Recognition of a winged helix-turn-helix regulator by an antibody Fv

The target is a winged helix-turn-helix transcriptional regulator from Pyramidobacter.

Target sequence: MDQRDLQGCVAVFKAVAHPARLLILEALAQGELCACKIAELFPELDRTTVSKHLALMVEKNVLRVEKRGVNSYYSLGLTCLPGALECVRRALNGTPRGSADAPEQKCRCGCGGHKEDKK

Starting Fv, numbered sequentially along each chain: VH: QVQLVQSGAEVKKPGASVKVSCKASGYTFTEYAMHWVRQAPGQGLEWMGYIKPSDGSTKYAQNFQDRVTMTRDTSISTAYMELSRLRSDDTAVYYCARGDPATAGRGLAYWGQGTTVTVSS VL: DIVMSQSPSSLSASVGDRVTITCKSSQSLLQSVLKRNYLAWYQQKPGKSPKLLIYWASSRASGVPDRFSGSGSGTDFTLTISSLQPEDFATYYCQQSLKLVTFGQGTKLEIK

A model of the two together, with the target as the first chain:
């Protein structure tokens, strides 16, 4: 992985490394949401704080935003991220291997394609 | 290392006001709402309201709406709850409490030690 | 306002018993986008601040023993202690945070 790829990956992981941003990612896995619906996830968090999280995630290309009239709609820019989050969640919960889920471990958003022969 | 440290016990006469402080440390004060919850002797927990430290906006429980004022000082990471026109049934322990990150229904994981307010004669 | 009702109001049990406490809300606590119930359970011992046990109806807070479990969805919720220990004798509260905050009235768990 070259330096540009390393820096890009680090930026993406930093952009999701927050509990609120992980929950936003999970919520958007089911489709786009307007800013108001995303804010409803966090009834005690102010709109400015939610907006800062969304802006950071858009800046790092984790999310996309489209303005429709007075509302902004957010969607996943990196559609592989909810799957990666689910993989981590299952591992942290100690899900046993050897189930029907073993073949799905091949699904990688660009990270599973490296060959050992380049050494 | 989230800590909420409250001001000391108060004894007040009916009709007076009390202002309880809650100093926060170990997190970014402005990112989370600060809740106030009280408990009269032998009674359950009663939610009073919260303040958003970023802009100072508040939400109060209906039965405290006309007597409670919540404020904050972001320069010293401190929240305040003031209850006016005190009555004897305002005798209680008053807690400040903060939710876990994101506050997306994750409950109140951090509580102050409580401040006893006694309203008598 | 969402009203929270706990049952029973008090309960006597012995060490090693399985205990179940119920909580009902006047409205569904399910957040439709995240698909989480905004319900928490707390333990409080005399003279102490409440301690968060469970959030999102079934997720254990950090440091909470495995014998505490939460279940339920919508309007009906249950806290279960699978094998009571001496330190579990306390008062337990449910709490909703979908619309502002409301606590249940509490359930006092006493040693038999």
């Amino acid at each position: 992985m070259d330096q540009r790829d390393l820096q890009g990956c680090v930026a993406v992981f930093k952009a999701v490394a927050h509990p609120a941003r992980l929950l936003i990612l999970e919520a958007l896995a089911q489709g786009e949401l307007c800013a108001c619906k995303i804010a409803e996830l966090f009834p005690e968090l102010d709109r400015t704080t939610v907006s800062k999280h969304l802006a950071l995630m858009v800046e790092k290309n984790v999310l996309r935003v489209e303005k429709r009239g007075v509302n902004s709609y957010y969607s996943l820019g990196l559609t592989c991220l909810p799957g990666a989050l689910e993989c981590v969640r299952r591992a942290l919960n100690g899900t046993p291997r050897g189930s029907a889920d073993a073949p799905e471990q091949k699904c990688r958003c660009g990270c599973g394609g490296h060959k050992e022969d380049k050494k | 290392q989230v800590q909420l440290v409250q001001s000391g016990a108060e004894v007040k006469k009916p009709g007076a006001s009390v202002k309880v402080s809650c100093k926060a440390s170990g997190y970014t004060f402005t990112e989370y709402a600060m809740h106030w919850v009280r408990q009269a002797p032998g009674q359950g927990l009663e939610w009073m309201g919260y303040i958003k430290p970023s802009d100072g906006s508040t939400k109060y429980a209906q039965n405290f709406q006309d007597r409670v004022t919540m404020t904050r000082d972001t320069s010293i990471s401190t929240a305040y709850m003031e209850l006016s026109r005190l009555r004897s049934d305002d005798t209680a322990v008053y807690y400040c409490a903060r939710g876990d990150p994101a506050t997306a229904g994750r409950g109140l994981a951090y509580w102050g030690q409580g401040t006893t307010v006694t309203v008598s004669s | 306002d969402i009203v929270m009702s706990q049952s029973p109001s008090s309960l006597s049990a012995s060490v090693g018993d399985r205990v179940t406490i119920t909580c009902k809300s006047s409205q569904s606590l399910l957040q439709s986008v995240l698909k989480r119930n905004y319900l928490a359970w707390y333990q409080q011992k005399p003279g102490k601040s409440p301690k968060l046990l469970i959030y999102w109806a079934s997720s254990r807070a950090s440091g909470v023993p495995d014998r505490f479990s939460g279940s339920g969805s919508g309007t009906d919720f249950t806290l279960t202690i699978s094998s009571l220990q001496p330190e579990d004798f306390a008062t337990y509260y449910c709490q909703q945070s979908l619309k502002l905050v409301t606590f249940g009235q509490g359930t006092k768990l006493e040693i038999k």

All structures and outcomes here are computed rather than measured, and rest on assessing the interface in predicted complexes.

1. Heavy A33R + light R36P is predicted to bind far worse than the starting design, which remains the incumbent. Heavy A33, in CDR-H1, rests against target E44, while light R36, in CDR-L1, forms a salt bridge with target E26. The candidate cannot be placed reliably on the target. Arginine may be too large for the alanine's space, and proline both removes a charge and constrains the backbone, but this pair cannot show which replacement does the harm.

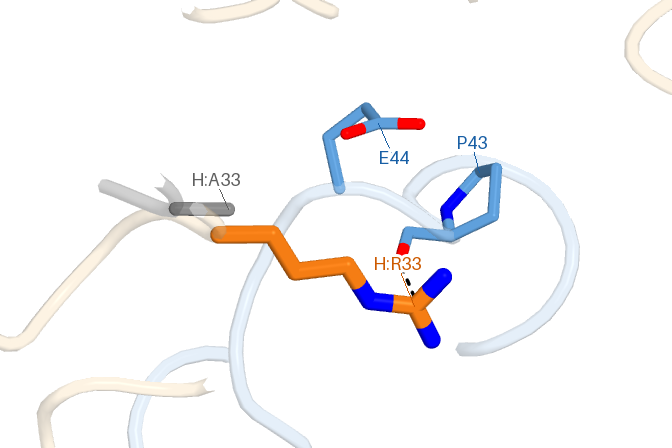
Heavy A33R is shown with target P43 and E44, with the old side chain in gray, the new one in orange and target residues in blue. The close-ups each come from a single predicted structure, whose polar contacts are dashed; some don't hold up in repeat predictions, and the text doesn't count them.

2. Light Q31W is expected to be a much weaker binder than the incumbent. The glutamine, in CDR-L1, only grazes target E40 and L41, and with tryptophan in its place no dependable binding arrangement emerges. A lightly engaged position does not necessarily have room to spare: the rigid indole ring may crowd the target helix or disturb its own loop.

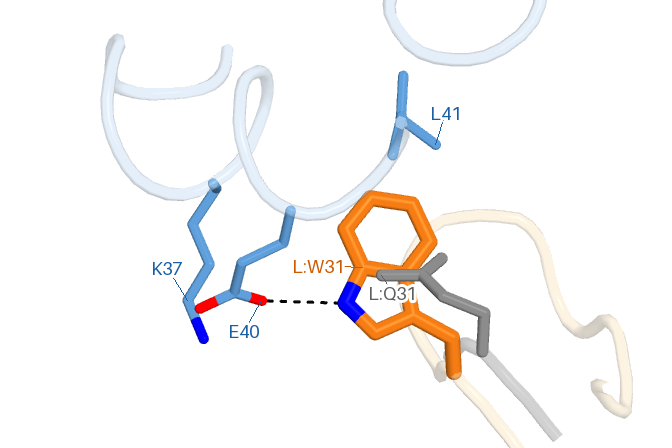
Light Q31W appears beside target K37, E40 and L41.

3. Heavy A102Y leaves predicted affinity about the same and is not kept. The alanine, in CDR-H3, nestles against target P19, A20 and F42, whereas tyrosine retains only P19. The position accepts an aromatic ring, but the added surface finds no new partner.

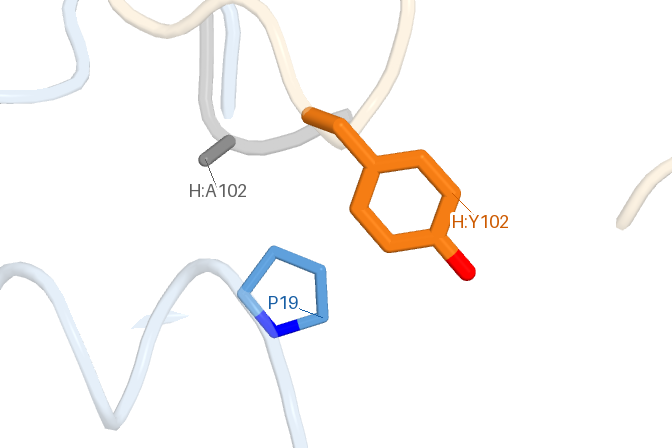
Heavy A102Y is shown near target P19, with the earlier binder superimposed on the new pose.

4. Light R36S is predicted to diminish binding sharply. Serine is too short and lacks the charge to reproduce the arginine's salt bridge with target E26, and the candidate has no trustworthy placement on the target. Here the arginine is replaced alone, so the result suggests that this ion pair is an important anchor. Its loss could also account for candidate 1, though that does not clear heavy A33R.

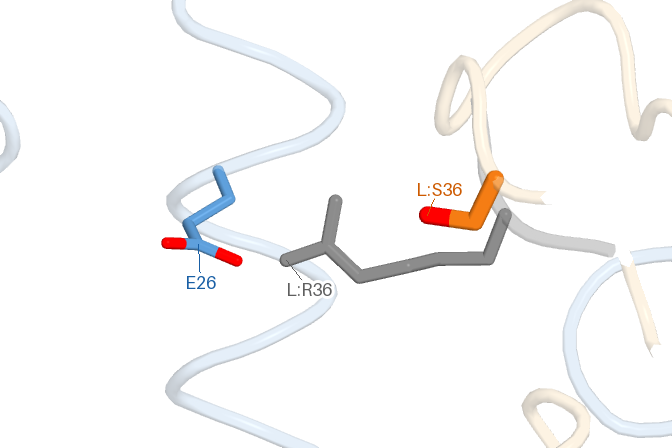
Light R36S is drawn with target E26.

5. Heavy A102W is predicted to bind about as well as the incumbent, which stays in place. Tryptophan keeps the alanine's contacts with target P19 and A20, gives up F42, and reaches H18 and L45. Nearby, heavy P101 gains contact with target E44 and L45, while heavy A104 leaves target F42. The loop seems to redistribute its packing, with gains and losses roughly cancelling.

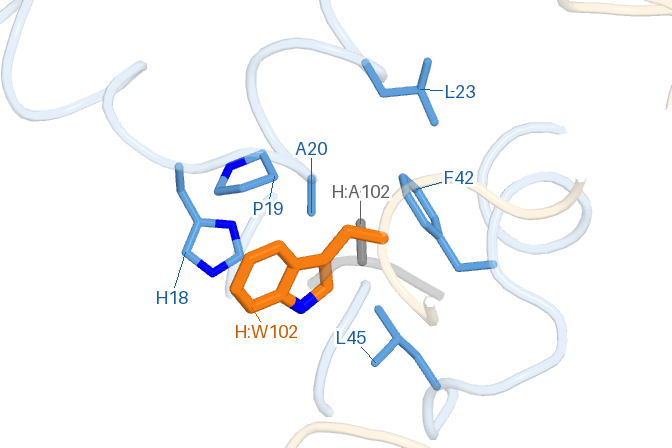
Heavy A102W is shown among target H18, P19, A20, L23, F42 and L45.

6. Heavy T103N makes no clear difference to predicted binding and is set aside. The threonine, in CDR-H3, skims the target loop from F42 to L45. Asparagine lies more closely against target P43, E44 and L45 and hydrogen-bonds to the E44 backbone, but heavy S54 loses its hydrogen bond to target D46. Trading one polar interaction for another plausibly leaves little net benefit.

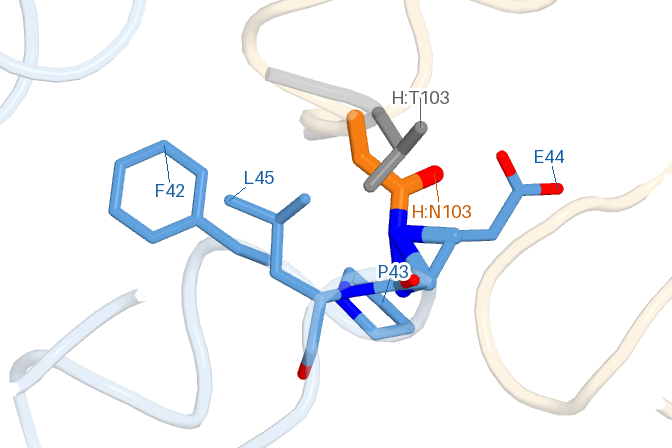
Heavy T103N appears alongside target F42, P43, E44 and L45.

7. Heavy P101A + light V33I is predicted to bind better, and both replacements pass into the new incumbent. In CDR-H3, alanine touches target P19 just as proline does. In CDR-L1, isoleucine keeps the valine's contacts with target L33 and L41 and extends to target A27. One more carbon suits this nonpolar patch and offers a reasonable explanation, although the pair alone cannot assign the credit.

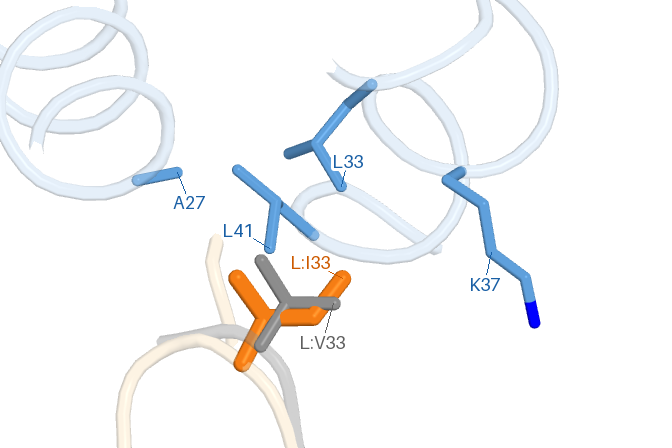
Light V33I is shown with target A27, L33, K37 and L41.

8. Light Y38F has about the same predicted affinity as the new incumbent, and tyrosine is retained. This CDR-L1 residue hydrogen-bonds to the backbone of target L41 and leans on target P43. Phenylalanine, lacking the hydroxyl, makes no persistent contact, and heavy K52 also parts from target D46. The hydrogen bond therefore appears dispensable, perhaps because water can satisfy the same backbone group.

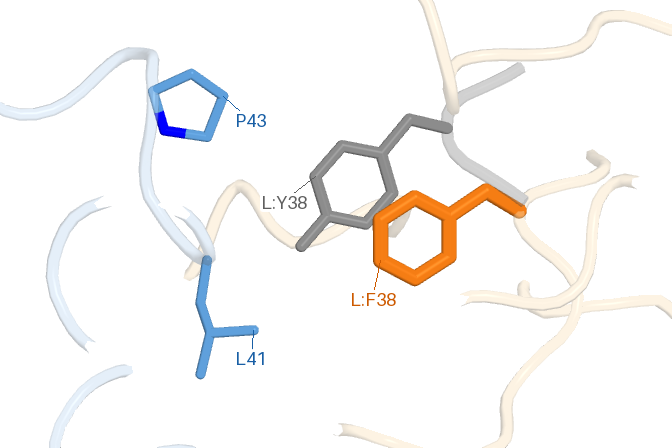
Light Y38F is drawn beside target L41 and P43.

9. Heavy T30Y is expected to be neither a stronger nor a weaker binder and is not adopted. The threonine, in CDR-H1, sits at the fringe of the interface, just brushing target D46 and T49. Tyrosine finds no lasting partner, and the contact between heavy K52 and target D46 is again lost. The ring probably lies too far out to contribute.

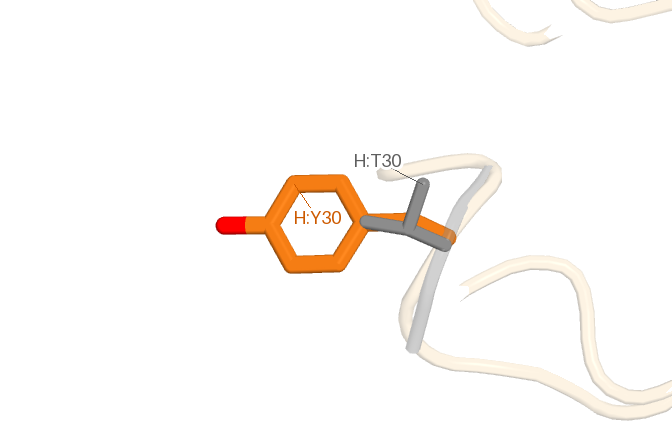
Heavy T30Y is shown with the earlier binder overlaid on the new pose and no target residue near enough to draw.

10. Heavy A101P leaves predicted binding essentially unchanged, so the incumbent keeps alanine. Either residue rests against target P19. Because this candidate restores the original proline while retaining light I33, it separates the replacements of candidate 7. That predicted gain evidently comes mainly from light V33I, probably through its fuller fit to the nonpolar patch.

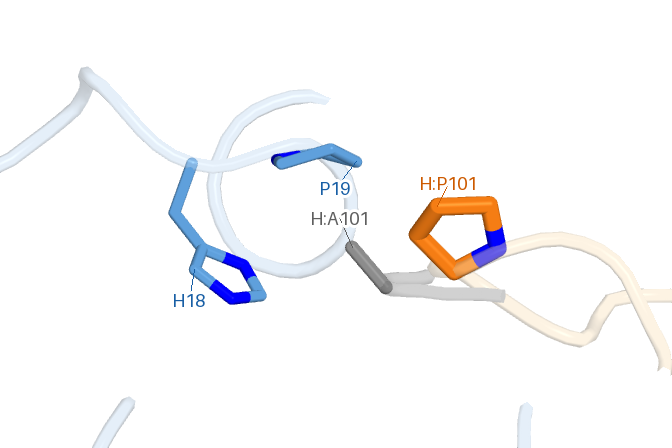
Heavy A101P appears with target H18 and P19.

11. Heavy K52N + heavy A104P is predicted to bind on a par with the incumbent, and neither replacement is carried forward. In CDR-H2, the lysine's contact with target D46 gives way to an asparagine hydrogen bond to the target E44 backbone. In CDR-H3, proline keeps target F42 and adds L23 and L41. Heavy A101 and A102 gain target E44 and A20, respectively, but light W56 loses target L23. Some of the new packing may simply take over surface that the light chain already covers.

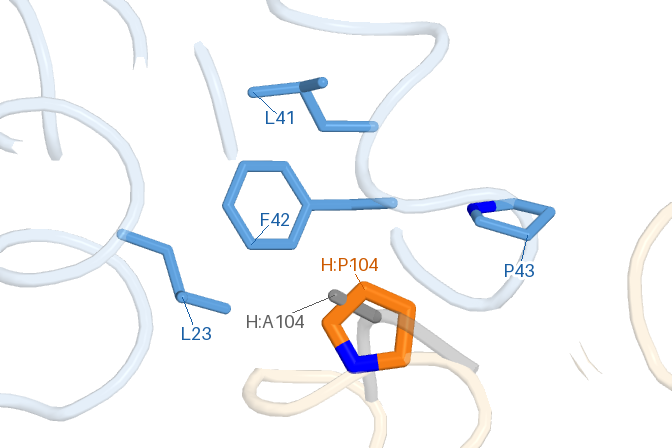
Heavy A104P is shown among target L23, L41, F42 and P43.

12. With heavy H35R + heavy A104I, predicted affinity is lower, and the incumbent stands. Arginine, in CDR-H1, preserves the histidine's packing against target E44 and adds a salt bridge to it. Isoleucine also lies against target E44, abandoning the alanine's nonpolar partner, target F42. Two larger side chains may crowd the glutamate, or burying the charges may cost more than their pairing returns. Neither replacement can be blamed separately.

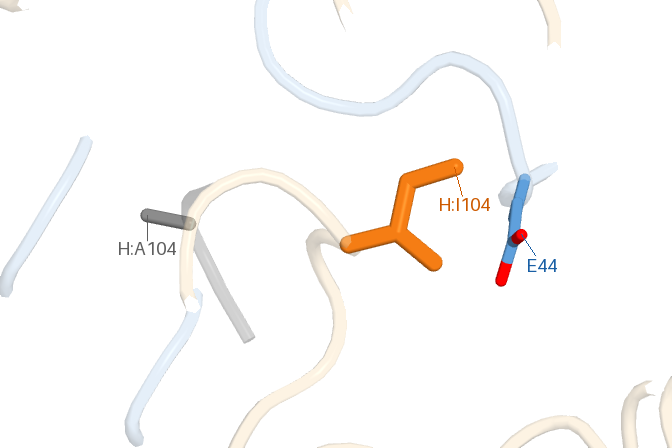
Heavy A104I is drawn near target E44, with the earlier binder superimposed on the new pose.

13. Light W56K is expected to be a weaker binder and is discarded. The tryptophan, in CDR-L2, lays its broad ring against target L23, whereas lysine holds no stable contact. Heavy K52 also loses target D46, heavy A104 loses target F42, and light Y38 loses its hydrogen bond to the target L41 backbone. A flexible, charged side chain is probably a poor cover for leucine, and the disturbance seems to spread across both chains.

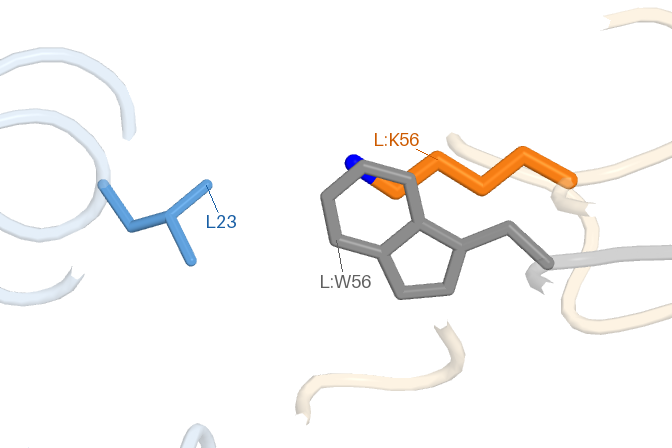
Light W56K is shown beside target L23.

14. Light Q31E is predicted to boost binding and joins the incumbent. Glutamine grazes target E40 and L41, and glutamate grazes only L41. Elsewhere, heavy S54 gains packing with target D46 and heavy R106 with target P43, while light Y38 loses its hydrogen bond to target L41. Unlike the tryptophan of candidate 2, glutamate preserves the original size, which may be why it fits. Its own contacts do not explain the improvement.

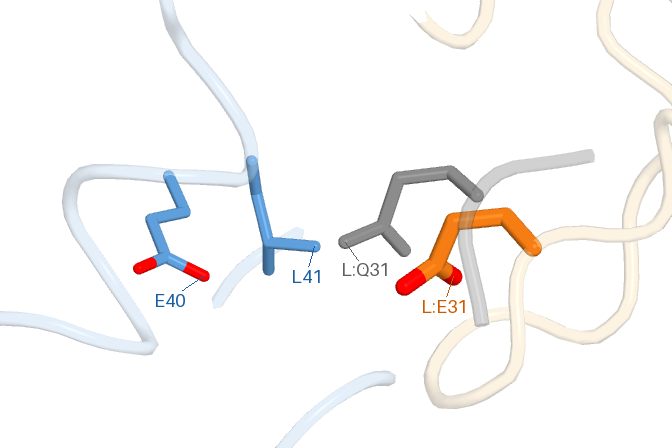
Light Q31E appears with target E40 and L41.

15. Heavy D100R is predicted to bind far worse, so aspartate stays. This CDR-H3 residue lies at the edge of contact with target E44, and reversing its charge might seem to offer a salt bridge. Arginine, however, forms no sustained contact with the target. Heavy A101 gains target P19 and heavy T103 gains target E44, while heavy R106 loses target P43. These small shifts do not account for so large a decline; the aspartate may help to shape its own loop.

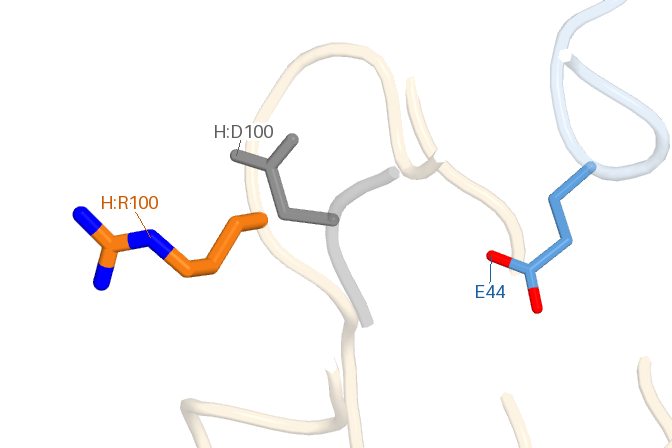
Heavy D100R is drawn with target E44.

16. With heavy K52F, predicted affinity is higher, and the candidate becomes the incumbent. Before the replacement, this CDR-H2 lysine hydrogen-bonds to the backbone of target P43 and L45 and lies against E44 and L45. Phenylalanine instead rests on target D46 and R47, and the binder shifts its seating. The backbone of heavy E31 now hydrogen-bonds to the target D46 backbone and to target T49, and that of heavy S54 bonds to target D46. Packing is lost between heavy A33 and target E44, heavy S54 and target D46, and heavy R106 and target P43. An aromatic face can pair well with arginine, and the benefit may come from this together with the new hydrogen bonds.

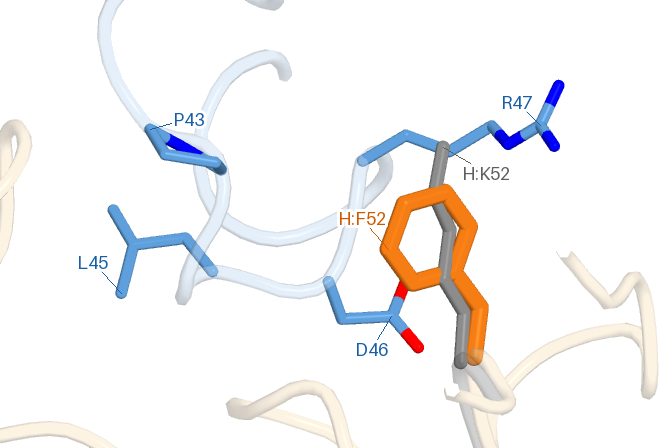
Heavy K52F is shown with target P43, L45, D46 and R47, with the earlier binder overlaid on the new pose.

The best design overall carries heavy K52F + heavy P101A + light Q31E + light V33I. It is predicted to bind far better than the starting design, and its interface is modelled with confidence.

Final Fv: VH: QVQLVQSGAEVKKPGASVKVSCKASGYTFTEYAMHWVRQAPGQGLEWMGYIFPSDGSTKYAQNFQDRVTMTRDTSISTAYMELSRLRSDDTAVYYCARGDAATAGRGLAYWGQGTTVTVSS VL: DIVMSQSPSSLSASVGDRVTITCKSSQSLLESILKRNYLAWYQQKPGKSPKLLIYWASSRASGVPDRFSGSGSGTDFTLTISSLQPEDFATYYCQQSLKLVTFGQGTKLEIK

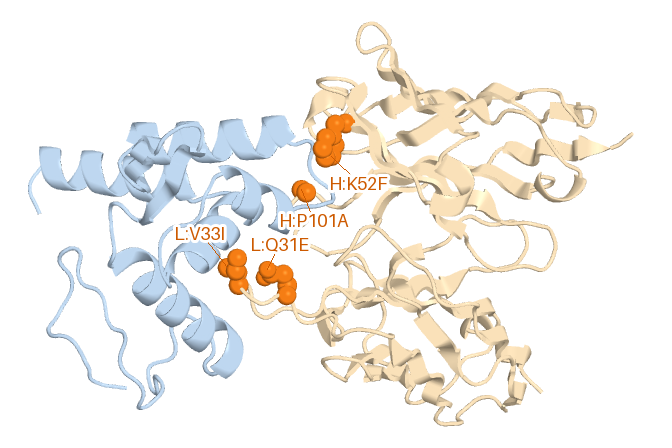
The whole final complex is shown with the target in pale blue, the binder in pale orange and the side chains that differ from the start as orange spheres.

On the light chain, the predictions favor nonpolar cover for the target's helices, secured by an ion pair. Light I33 supplies a branched aliphatic side chain for target A27, L33, K37 and L41, with light L34 alongside. Light W56 provides an aromatic face for target L23, and light R36 a long, positive side chain for target E26. At light position 31, glutamate is preferred, and in the final model it lies against target L41.

On the heavy chain, the predictions favor a close fit to the target stretch from F42 to T49. Heavy F52 offers a ring to target D46 and R47, while heavy D55 forms a salt bridge and heavy S57 a hydrogen bond with that arginine. Heavy E31 and S54 hydrogen-bond to target D46. Target E44 is held by the backbone of heavy A33, G105, R106 and G107, which suggests that loop shape matters more there than an opposing charge.

The predictions argue against removing light R36, putting lysine at light 56 or placing a bulky ring at light 31. They also discourage adding arginine around target E44, most clearly at heavy 100, since heavy 33 and 35 are tested only in pairs. Larger rings at heavy 30 or 102 are tolerated but bring no expected gain, so small side chains suffice at both.